# Substitutions in a minibinder against gamma-glutamylcyclotransferase

The target is gamma-glutamylcyclotransferase from Agaricomycetes.

Target sequence: MTIDAIPHPTLYFGYGSNLWIDQMNRRCPESKLVGIGLLKDWKWSINRRGYANIIPSPDDIVYGLVYELSPSDEASLDRSEGAPVIYAKQNHPIAFTPLAVHTHHNHPDAQAPEASSPGSESNSTTAKEMLVYVDIKRTKPGPPKEEYIYRINKGIVDGVKSGIPMAYFDKYFRQSIPPLPEVADEPEVKDPFDPQLYYVEA

Starting binder sequence: MDFGEYGLSEKEVFDLFLIALFESDDYREAKAEFIEEVLRQAGLEGSEEAYRFLASLFNRYFRKYMADGDELSSQ

Structure prediction before any mutation:
Amino acid sequence: MTIDAIPHPTLYFGYGSNLWIDQMNRRCPESKLVGIGLLKDWKWSINRRGYANIIPSPDDIVYGLVYELSPSDEASLDRSEGAPVIYAKQNHPIAFTPLAVHTHHNHPDAQAPEASSPGSESNSTTAKEMLVYVDIKRTKPGPPKEEYIYRINKGIVDGVKSGIPMAYFDKYFRQSIPPLPEVADEPEVKDPFDPQLYYVEA
Amino acid sequence: MDFGEYGLSEKEVFDLFLIALFESDDYREAKAEFIEEVLRQAGLEGSEEAYRFLASLFNRYFRKYMADGDELSSQ
Repeated sequence: MTIDAIPHPTLYFGYGSNLWIDQMNRRCPESKLVGIGLLKDWKWSINRRGYANIIPSPDDIVYGLVYELSPSDEASLDRSEGAPVIYAKQNHPIAFTPLAVHTHHNHPDAQAPEASSPGSESNSTTAKEMLVYVDIKRTKPGPPKEEYIYRINKGIVDGVKSGIPMAYFDKYFRQSIPPLPEVADEPEVKDPFDPQLYYVEA
Repeated sequence: MDFGEYGLSEKEVFDLFLIALFESDDYREAKAEFIEEVLRQAGLEGSEEAYRFLASLFNRYFRKYMADGDELSSQ
């Protein structure tokens, strides 16, 4: 798109560890969670690198959280994803359901009777083009990295709180991602490339 | 050192850095894999000069890459 008199925020569909909102806030400090996305005819899996991916798959679905990104957020996310070398950037039409944050967030008078759109639960769901990161080279399944299991479980909690059905995670995630122990006041599993880990490098 | 003389553009060398970084389990493995793969593609296995250059290059690429984003991640 070449029209840019005023930049638009990019809509980004996060289906992996960026379901963990705290992580997303650290990676993309200007981002805003704006809703839930549903991508039809794709399937979530852990690839041979041990991280989330999606591949075309008729009759399957992928849920994710939708974030608005600033240009600096997108640049930061591109680095986190190794784009375009590791994950390719794609755009896909995704069924979007906004969160009800407008009822009491920065717009308490956010338009009067938004909640009175009667008779169409799916009418608030519209297809929008969204940025998606997809690994087109490493598509074969594999076991998850141990540190990733922690991050995905944090993301499942946030996804459910945001309205993604638990049954989705039960069907597609739990075959590869075990739940965390119930008594988990665990120390965080750290990113193996966290800069702090490099300070112990001899 | 200019790996273009050995058939590898600067972009290709940087892409090999990213592949090594994102496919390895930790910093040491990523650095070793990067060096080994560039040497292999350039036909320079056994060159101590090329090895030392690539070790330094990895450190510079890593420092620049991490300084701008801070967190290396995967989906």

Nothing here is measured in a laboratory: every structure and every outcome is a model's prediction.

## Ser74Thr

The first candidate carries Ser74Thr in the binder's C-terminal tail and performs about as well as the starting design in silico. Serine hydrogen-bonds to target Arg49 and rests against Tyr51, whereas threonine keeps only the backbone hydrogen bond that both make to target Ser17. The lost contacts appear dispensable in this setting. The starting sequence remains the working design.

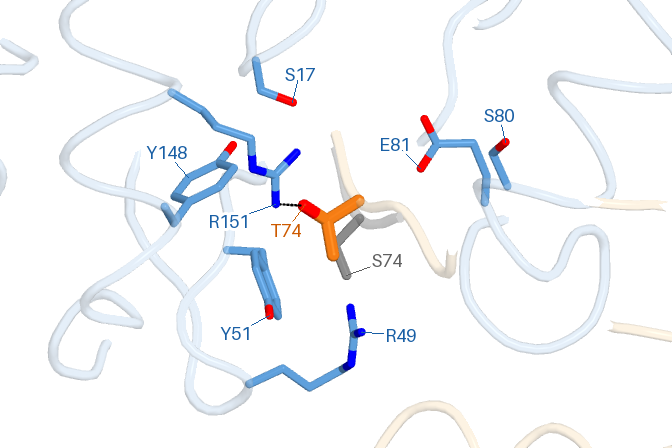
Ser74Thr near target Ser17, Arg49 and Tyr51, with the old side chain gray, the new one orange and target residues blue. Throughout, dashed lines are the polar contacts of just the one model drawn; some don't hold up in repeat predictions, and the text doesn't count them.

## Asp70Val

Asp70Val, earlier in the tail, brings a predicted gain. Aspartate only grazes target Pro195, but valine lies against target Arg79, whose long side chain offers hydrocarbon surface as well as charge. This packing may outweigh the loss of two hydrogen bonds, from binder Ser73 to target Arg151 and from binder Gln75 to target Ser17. Val70 enters the working design.

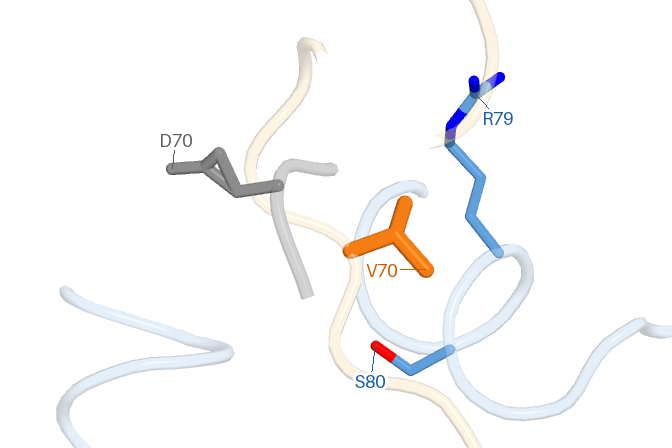
Asp70Val beside target Arg79 and Ser80.

## Phe22Tyr

With Phe22Tyr in helix 1, the candidate is far less likely to bind, by the model. Phenylalanine nestles among target Arg49, Ser80, Glu81, Gly82 and Ile86. Tyrosine adds a hydrogen bond to the backbone of target Arg79 but loses Ser80 and Glu81, while binder Tyr65 stops packing against Arg79. The hydroxyl probably displaces a closely fitted ring, and recovering two tail hydrogen bonds does not compensate. Phe22 stays.

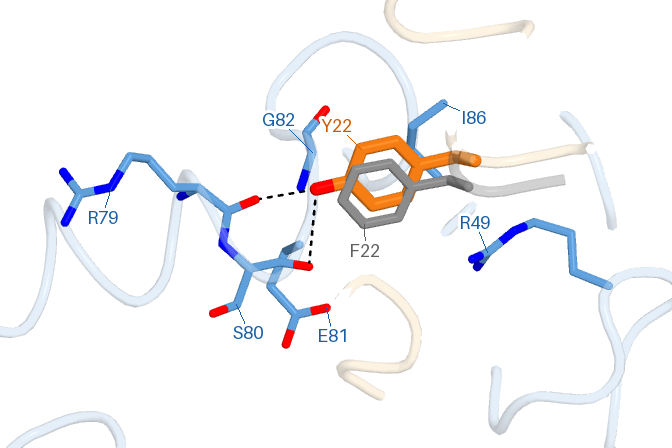
Phe22Tyr among target Arg49, Arg79, Ser80, Glu81, Gly82 and Ile86.

## Phe22Trp/Ser73Trp

Phe22Trp/Ser73Trp enlarges side chains in helix 1 and the tail, giving a large predicted loss. In the working design, Phe22 is closely surrounded and Ser73 lightly brushes target residues including Arg49, Ser80 and Arg151. The model cannot place the candidate reliably, so its contacts are unknown. Crowding at either site is plausible, and neither tryptophan is kept.

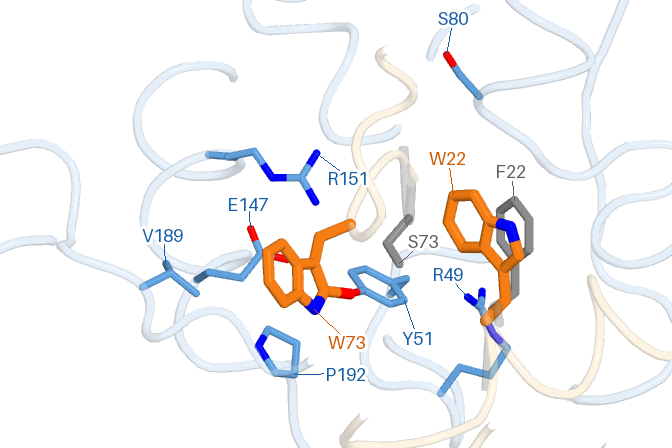
Phe22Trp/Ser73Trp with target residues including Arg49, Tyr51, Ser80 and Arg151.

## Gln75Val

Gln75Val, at the binder's last residue, outperforms the working design in silico. Valine preserves glutamine's packing against target Glu81 and Tyr87, adds Tyr15 and Ala52, and gains a hydrogen bond from its backbone to Glu81. A compact nonpolar group seems to suit this tyrosine-lined pocket better than a flexible amide. Val75 is carried forward with Val70.

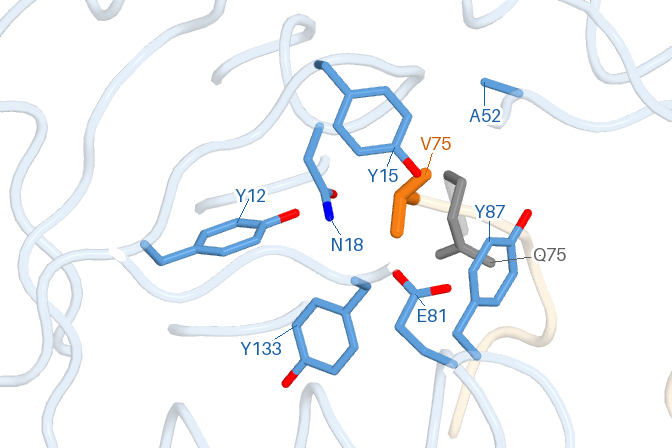
Gln75Val among target Tyr15, Ala52, Glu81 and Tyr87.

## Asp26Phe

A large predicted loss follows Asp26Phe, in the loop after helix 1. Aspartate makes only glancing contact with target Pro192 and Phe193. Although these neighbors are nonpolar, the phenylalanine candidate has no dependable bound arrangement, so contacts cannot explain the result. The working design keeps Asp26.

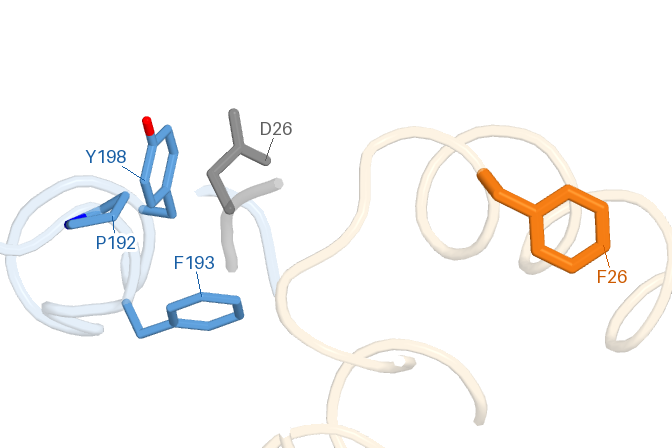
Asp26Phe laid onto the earlier design's pose, near target Pro192, Phe193 and Tyr198.

## Tyr65Trp

Tyr65Trp, in helix 3, underperforms in silico. Tyrosine both leans on target Arg79 and hydrogen-bonds to its backbone. Tryptophan retains the packing, but the hydrogen bond to Arg79 now comes from the binder's backbone. The larger ring apparently cannot reproduce the geometry of the tyrosine hydroxyl, and it is set aside.

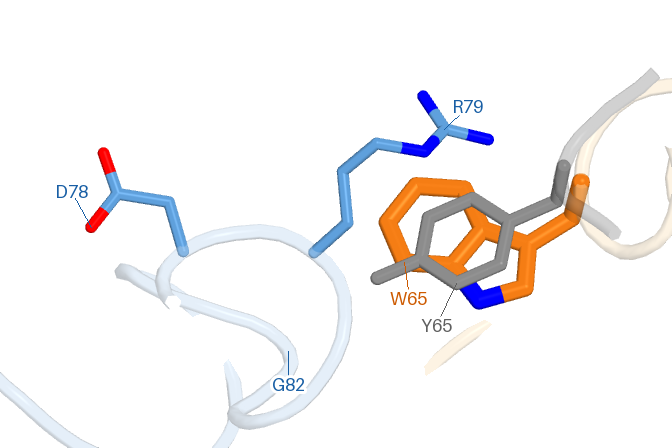
Tyr65Trp beside target Asp78, Arg79 and Gly82.

## Tyr65Phe

Tyr65Phe removes just the hydroxyl and makes binding less likely, by the model. The ring still rests on target Arg79, but the hydrogen bond to that residue's backbone is gone. Together with the tryptophan result, this suggests that the hydroxyl contributes something aromatic packing alone cannot. Tyr65 is retained.

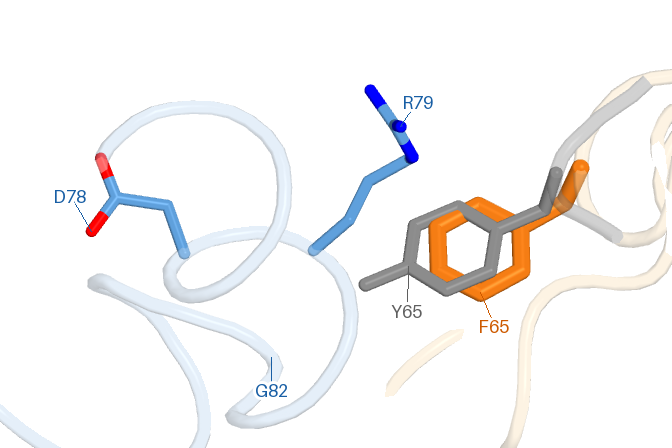
Tyr65Phe beside target Asp78, Arg79 and Gly82.

## Ile19Ala/Asp68Met

The candidate with Ile19Ala/Asp68Met falls far behind the working design in silico. Binder Ile19, in helix 1, covers target Val85, while Asp68, in the loop after helix 3, has no consistent partner. With both changed, the binder's placement becomes uncertain. Reduced nonpolar contact with Val85 is a reasonable explanation, but methionine could also contribute. Both substitutions are dropped.

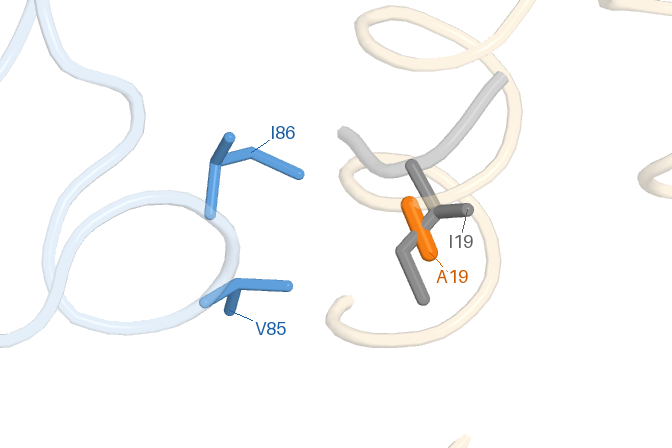
Ile19Ala near target Val85 and Ile86.

## Phe62Asn

Phe62Asn, in helix 3, gives a predicted loss. Phenylalanine sits against target Phe193 and Pro195, whereas asparagine scarcely reaches Pro195. A short polar side chain probably leaves this hydrophobic patch poorly covered, and Phe62 stays.

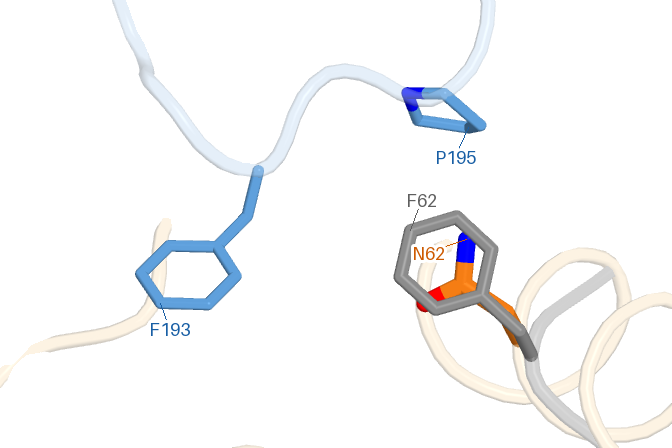
Phe62Asn facing target Phe193 and Pro195.

## Lys64Asp/Ser74Thr

Lys64Asp/Ser74Thr changes helix 3 and the tail, and the candidate is more likely to bind, by the model. Lys64 has no regular target partner, while Asp64 hydrogen-bonds through its backbone to target Arg79. Ser74 in the working design bonds only to target Ser17, whereas Thr74 bonds to Ser17, Asn18 and Glu81 and touches Gln23.

The tail appears to reseat. Binder Val75 trades its backbone bonds to target Ser17 and Tyr148 for bonds to Tyr12, Tyr15 and Gly16. Binder Glu71 gains packing against target Arg27, and the backbone of binder Leu72 bonds to target Arg151. Ser74Thr alone is neutral in the starting sequence, so the gain may reflect Asp64, the pair together, or threonine's new context between the two valines. Both substitutions join the working design.

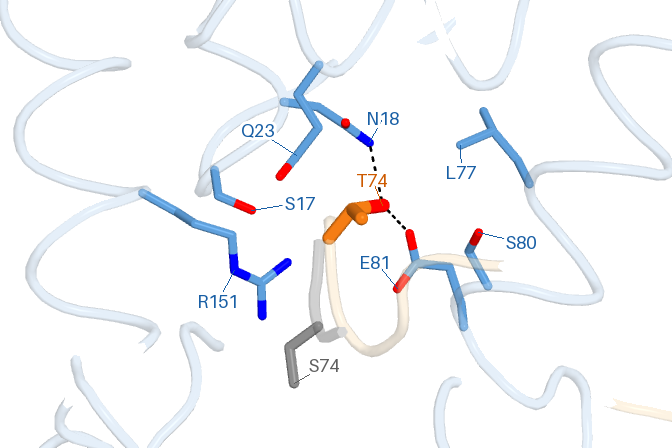
Ser74Thr among target Ser17, Asn18, Gln23 and Glu81.

## Val75Ile

Val75Ile adds one carbon to the terminal side chain and underperforms by a wide margin in silico. Isoleucine keeps valine's packing partners and also reaches target Tyr133, but its backbone bonds to Ser17 in place of Tyr12, Tyr15 and Gly16. Binder Glu71 loses target Arg26 and Arg27, and binder Leu72 loses its bond to target Arg151. The extra bulk seems to shift the tail out of register, so Val75 remains.

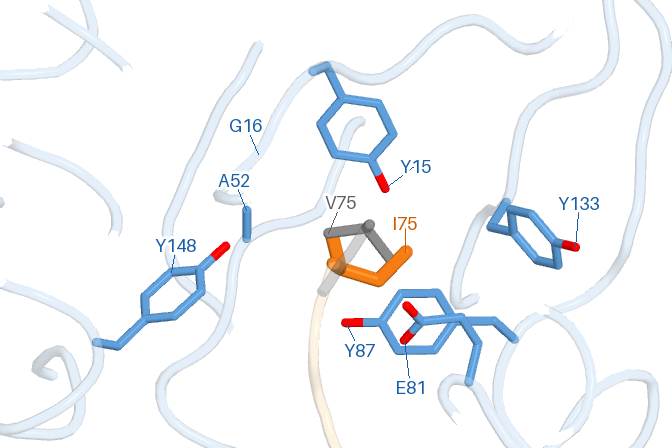
Val75Ile among target Tyr15, Gly16, Ala52, Glu81, Tyr87 and Tyr133.

## Met66Glu

Met66Glu, in helix 3, produces a large predicted loss. Methionine skims target Arg79 and Phe193, and glutamate skims only Arg79. Binder residues 26 to 28 gain contacts around target Pro195 and Tyr198, while binder Glu23, Val70 and Val75 lose contacts with target Arg49, Arg79 and Tyr12, respectively. A charge beside the hydrophobic patch may tilt the whole binder. Met66 is kept.

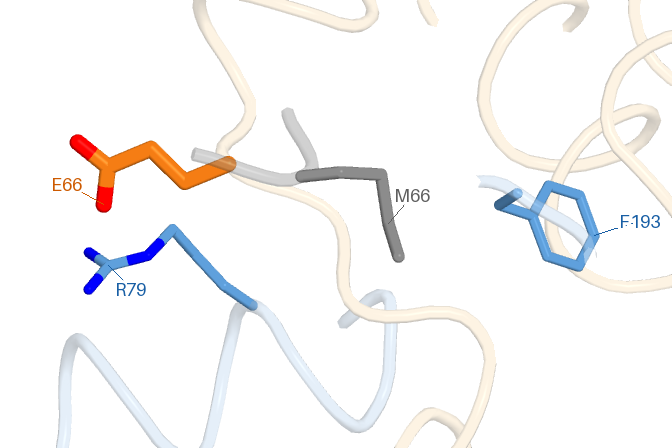
Met66Glu near target Arg79 and Phe193.

## Asp26Asn/Arg28Pro

With Asp26Asn/Arg28Pro, around the start of helix 2, modelled binding becomes much less likely. Asn26 gives up aspartate's faint contact with target Pro192 and Phe193, while Pro28 meets target Val200 where arginine has no stable partner. Farther away, binder Glu23 loses its packing against target Arg49, and binder Glu71 loses target Arg26 and Arg27. Proline's rigidity or the missing charges could reposition the binder, but the pair does not separate these causes. Neither is adopted.

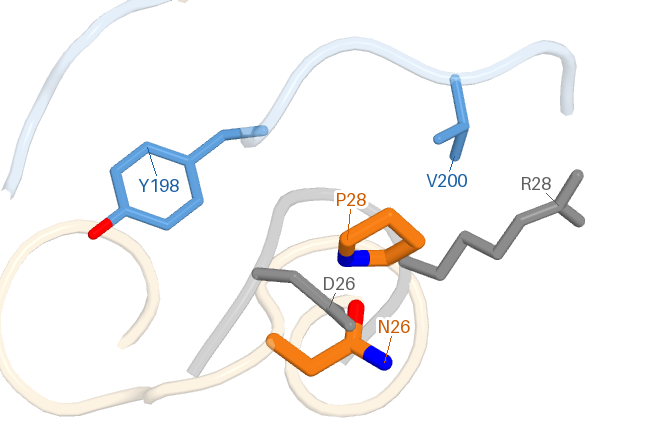
Asp26Asn/Arg28Pro near target Tyr198 and Val200, with the old binder laid onto the new pose.

## Phe62Tyr/Val75Leu

Phe62Tyr/Val75Leu strongly underperforms in silico. In helix 3, Tyr62 retains only a trace of contact with target Phe193 and none with Pro195. At the terminus, Leu75 gains target Tyr133 but loses Ala52, and its backbone pairs with Ser17, as isoleucine's does. The salt bridge from binder Glu71 to target Arg26 also breaks. An overfilled pocket fits this pattern, although Tyr62 may share responsibility. The working design is unchanged.

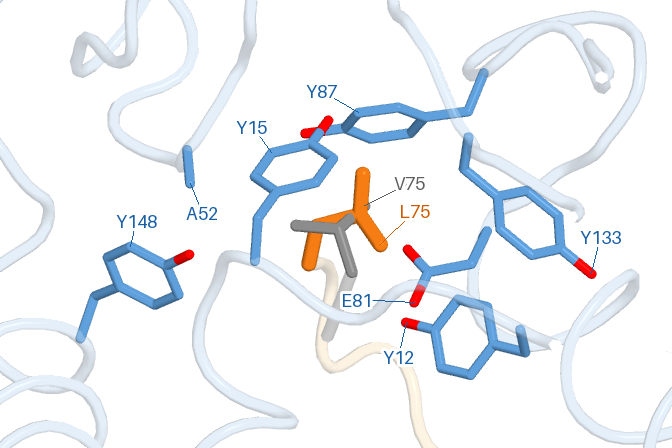
Val75Leu among target Tyr15, Ala52, Glu81, Tyr87 and Tyr133.

## Phe62Ser/Leu72Tyr

For Phe62Ser/Leu72Tyr, the predicted loss is large. Ser62 abandons target Phe193 and Pro195 and merely brushes Tyr198. In the tail, Tyr72 lacks leucine's backbone bond to target Arg151 and only grazes Ser80 and Asp191. Other tail hydrogen bonds rearrange, and binder Val70 leaves target Arg79. Losing the ring at position 62 probably contributes, as with asparagine, but the two effects are not isolated. Neither substitution is kept.

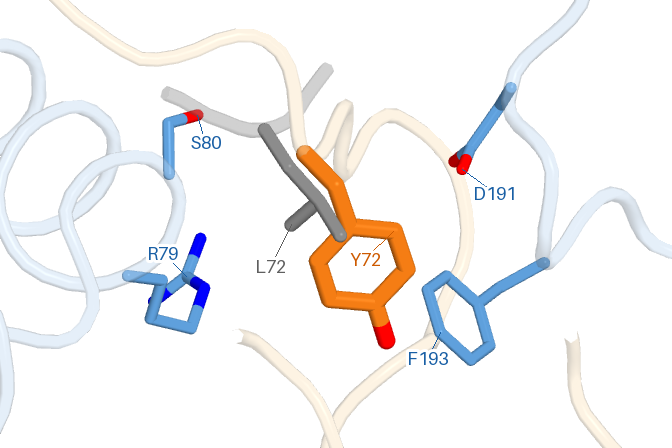
Leu72Tyr near target Arg79, Ser80, Asp191 and Phe193.

## Met66Phe

Met66Phe, in helix 3, leaves the candidate less likely to bind, by the model. Methionine is only loosely in touch with target Arg79 and Phe193, whereas phenylalanine settles against Phe193 and Pro195. These contacts do not explain the loss, and they show that added packing need not improve a design. Met66 stays.

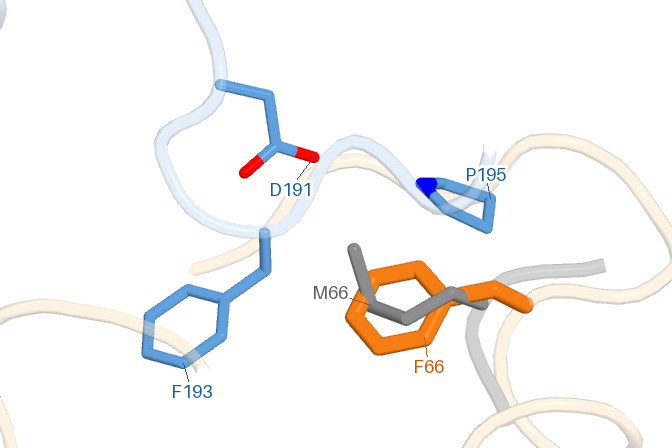
Met66Phe beside target Asp191, Phe193 and Pro195.

## Asp25Leu

Asp25Leu, in the loop after helix 1, causes a large predicted loss. Aspartate forms a salt bridge with target Lys145, and leucine can only lie against that lysine. In the binder's tail, Glu71, Leu72 and Thr74 also lose contacts with target Arg27, Arg151 and Ser17, respectively. The charge pair may help orient the entire binder, and Asp25 is retained.

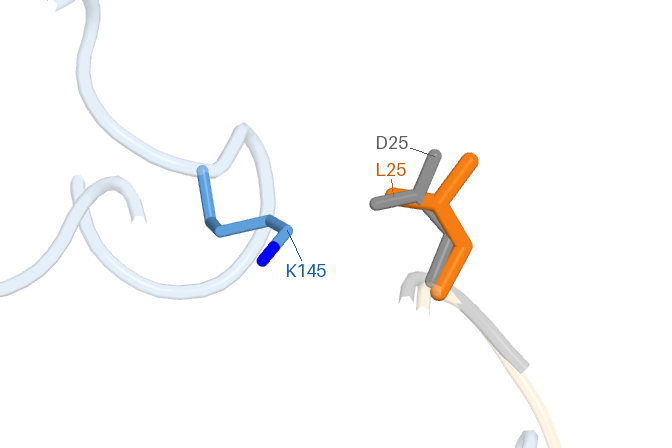
Asp25Leu beside target Lys145.

## Lys64Asp/Asp70Val/Ser74Thr/Gln75Val

The best design in the series carries Lys64Asp/Asp70Val/Ser74Thr/Gln75Val. It far outperforms the starting design in silico, and its interface is predicted with confidence.

Final binder sequence: MDFGEYGLSEKEVFDLFLIALFESDDYREAKAEFIEEVLRQAGLEGSEEAYRFLASLFNRYFRDYMADGVELSTV

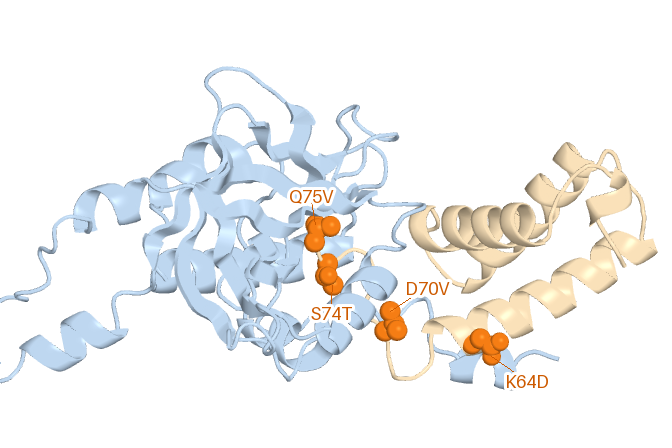
The whole final complex, with the target pale blue, the binder pale orange and side chains that differ from the start shown as orange spheres.

## What this target wants from a binder

The predictions favor a tail held by many backbone hydrogen bonds and ending in a compact nonpolar residue. Binder Val75 fits among target Tyr15, Ala52, Glu81 and Tyr87. Before it, Thr74, favored in a design that also has Asp64, bonds to target Ser17, Asn18 and Glu81. Target Arg79 is best served by nonpolar packing from binder Val70 and by both the ring and the hydroxyl of Tyr65.

On the helices, the model prefers phenylalanine at binder position 22, between target Arg49 and Ile86, and at position 62, against target Phe193 and Pro195. Binder Leu18 and Ile19 cover target Val85. Acidic side chains meet the target's basic ones: binder Asp25 pairs with Lys145, Glu23 with Arg138 and Glu71 with Arg26, although only Asp25 is tested directly.

The predictions argue against extra bulk at binder positions 22 and 75, a small polar residue at 62, replacing Tyr65 with another aromatic residue, and exchanging the charge at 25 for a hydrophobic group. They also disfavor phenylalanine at 26 and glutamate or phenylalanine at 66, even though the original residues hardly touch the target. In these models, a new local contact seldom pays when the tail loses its seating.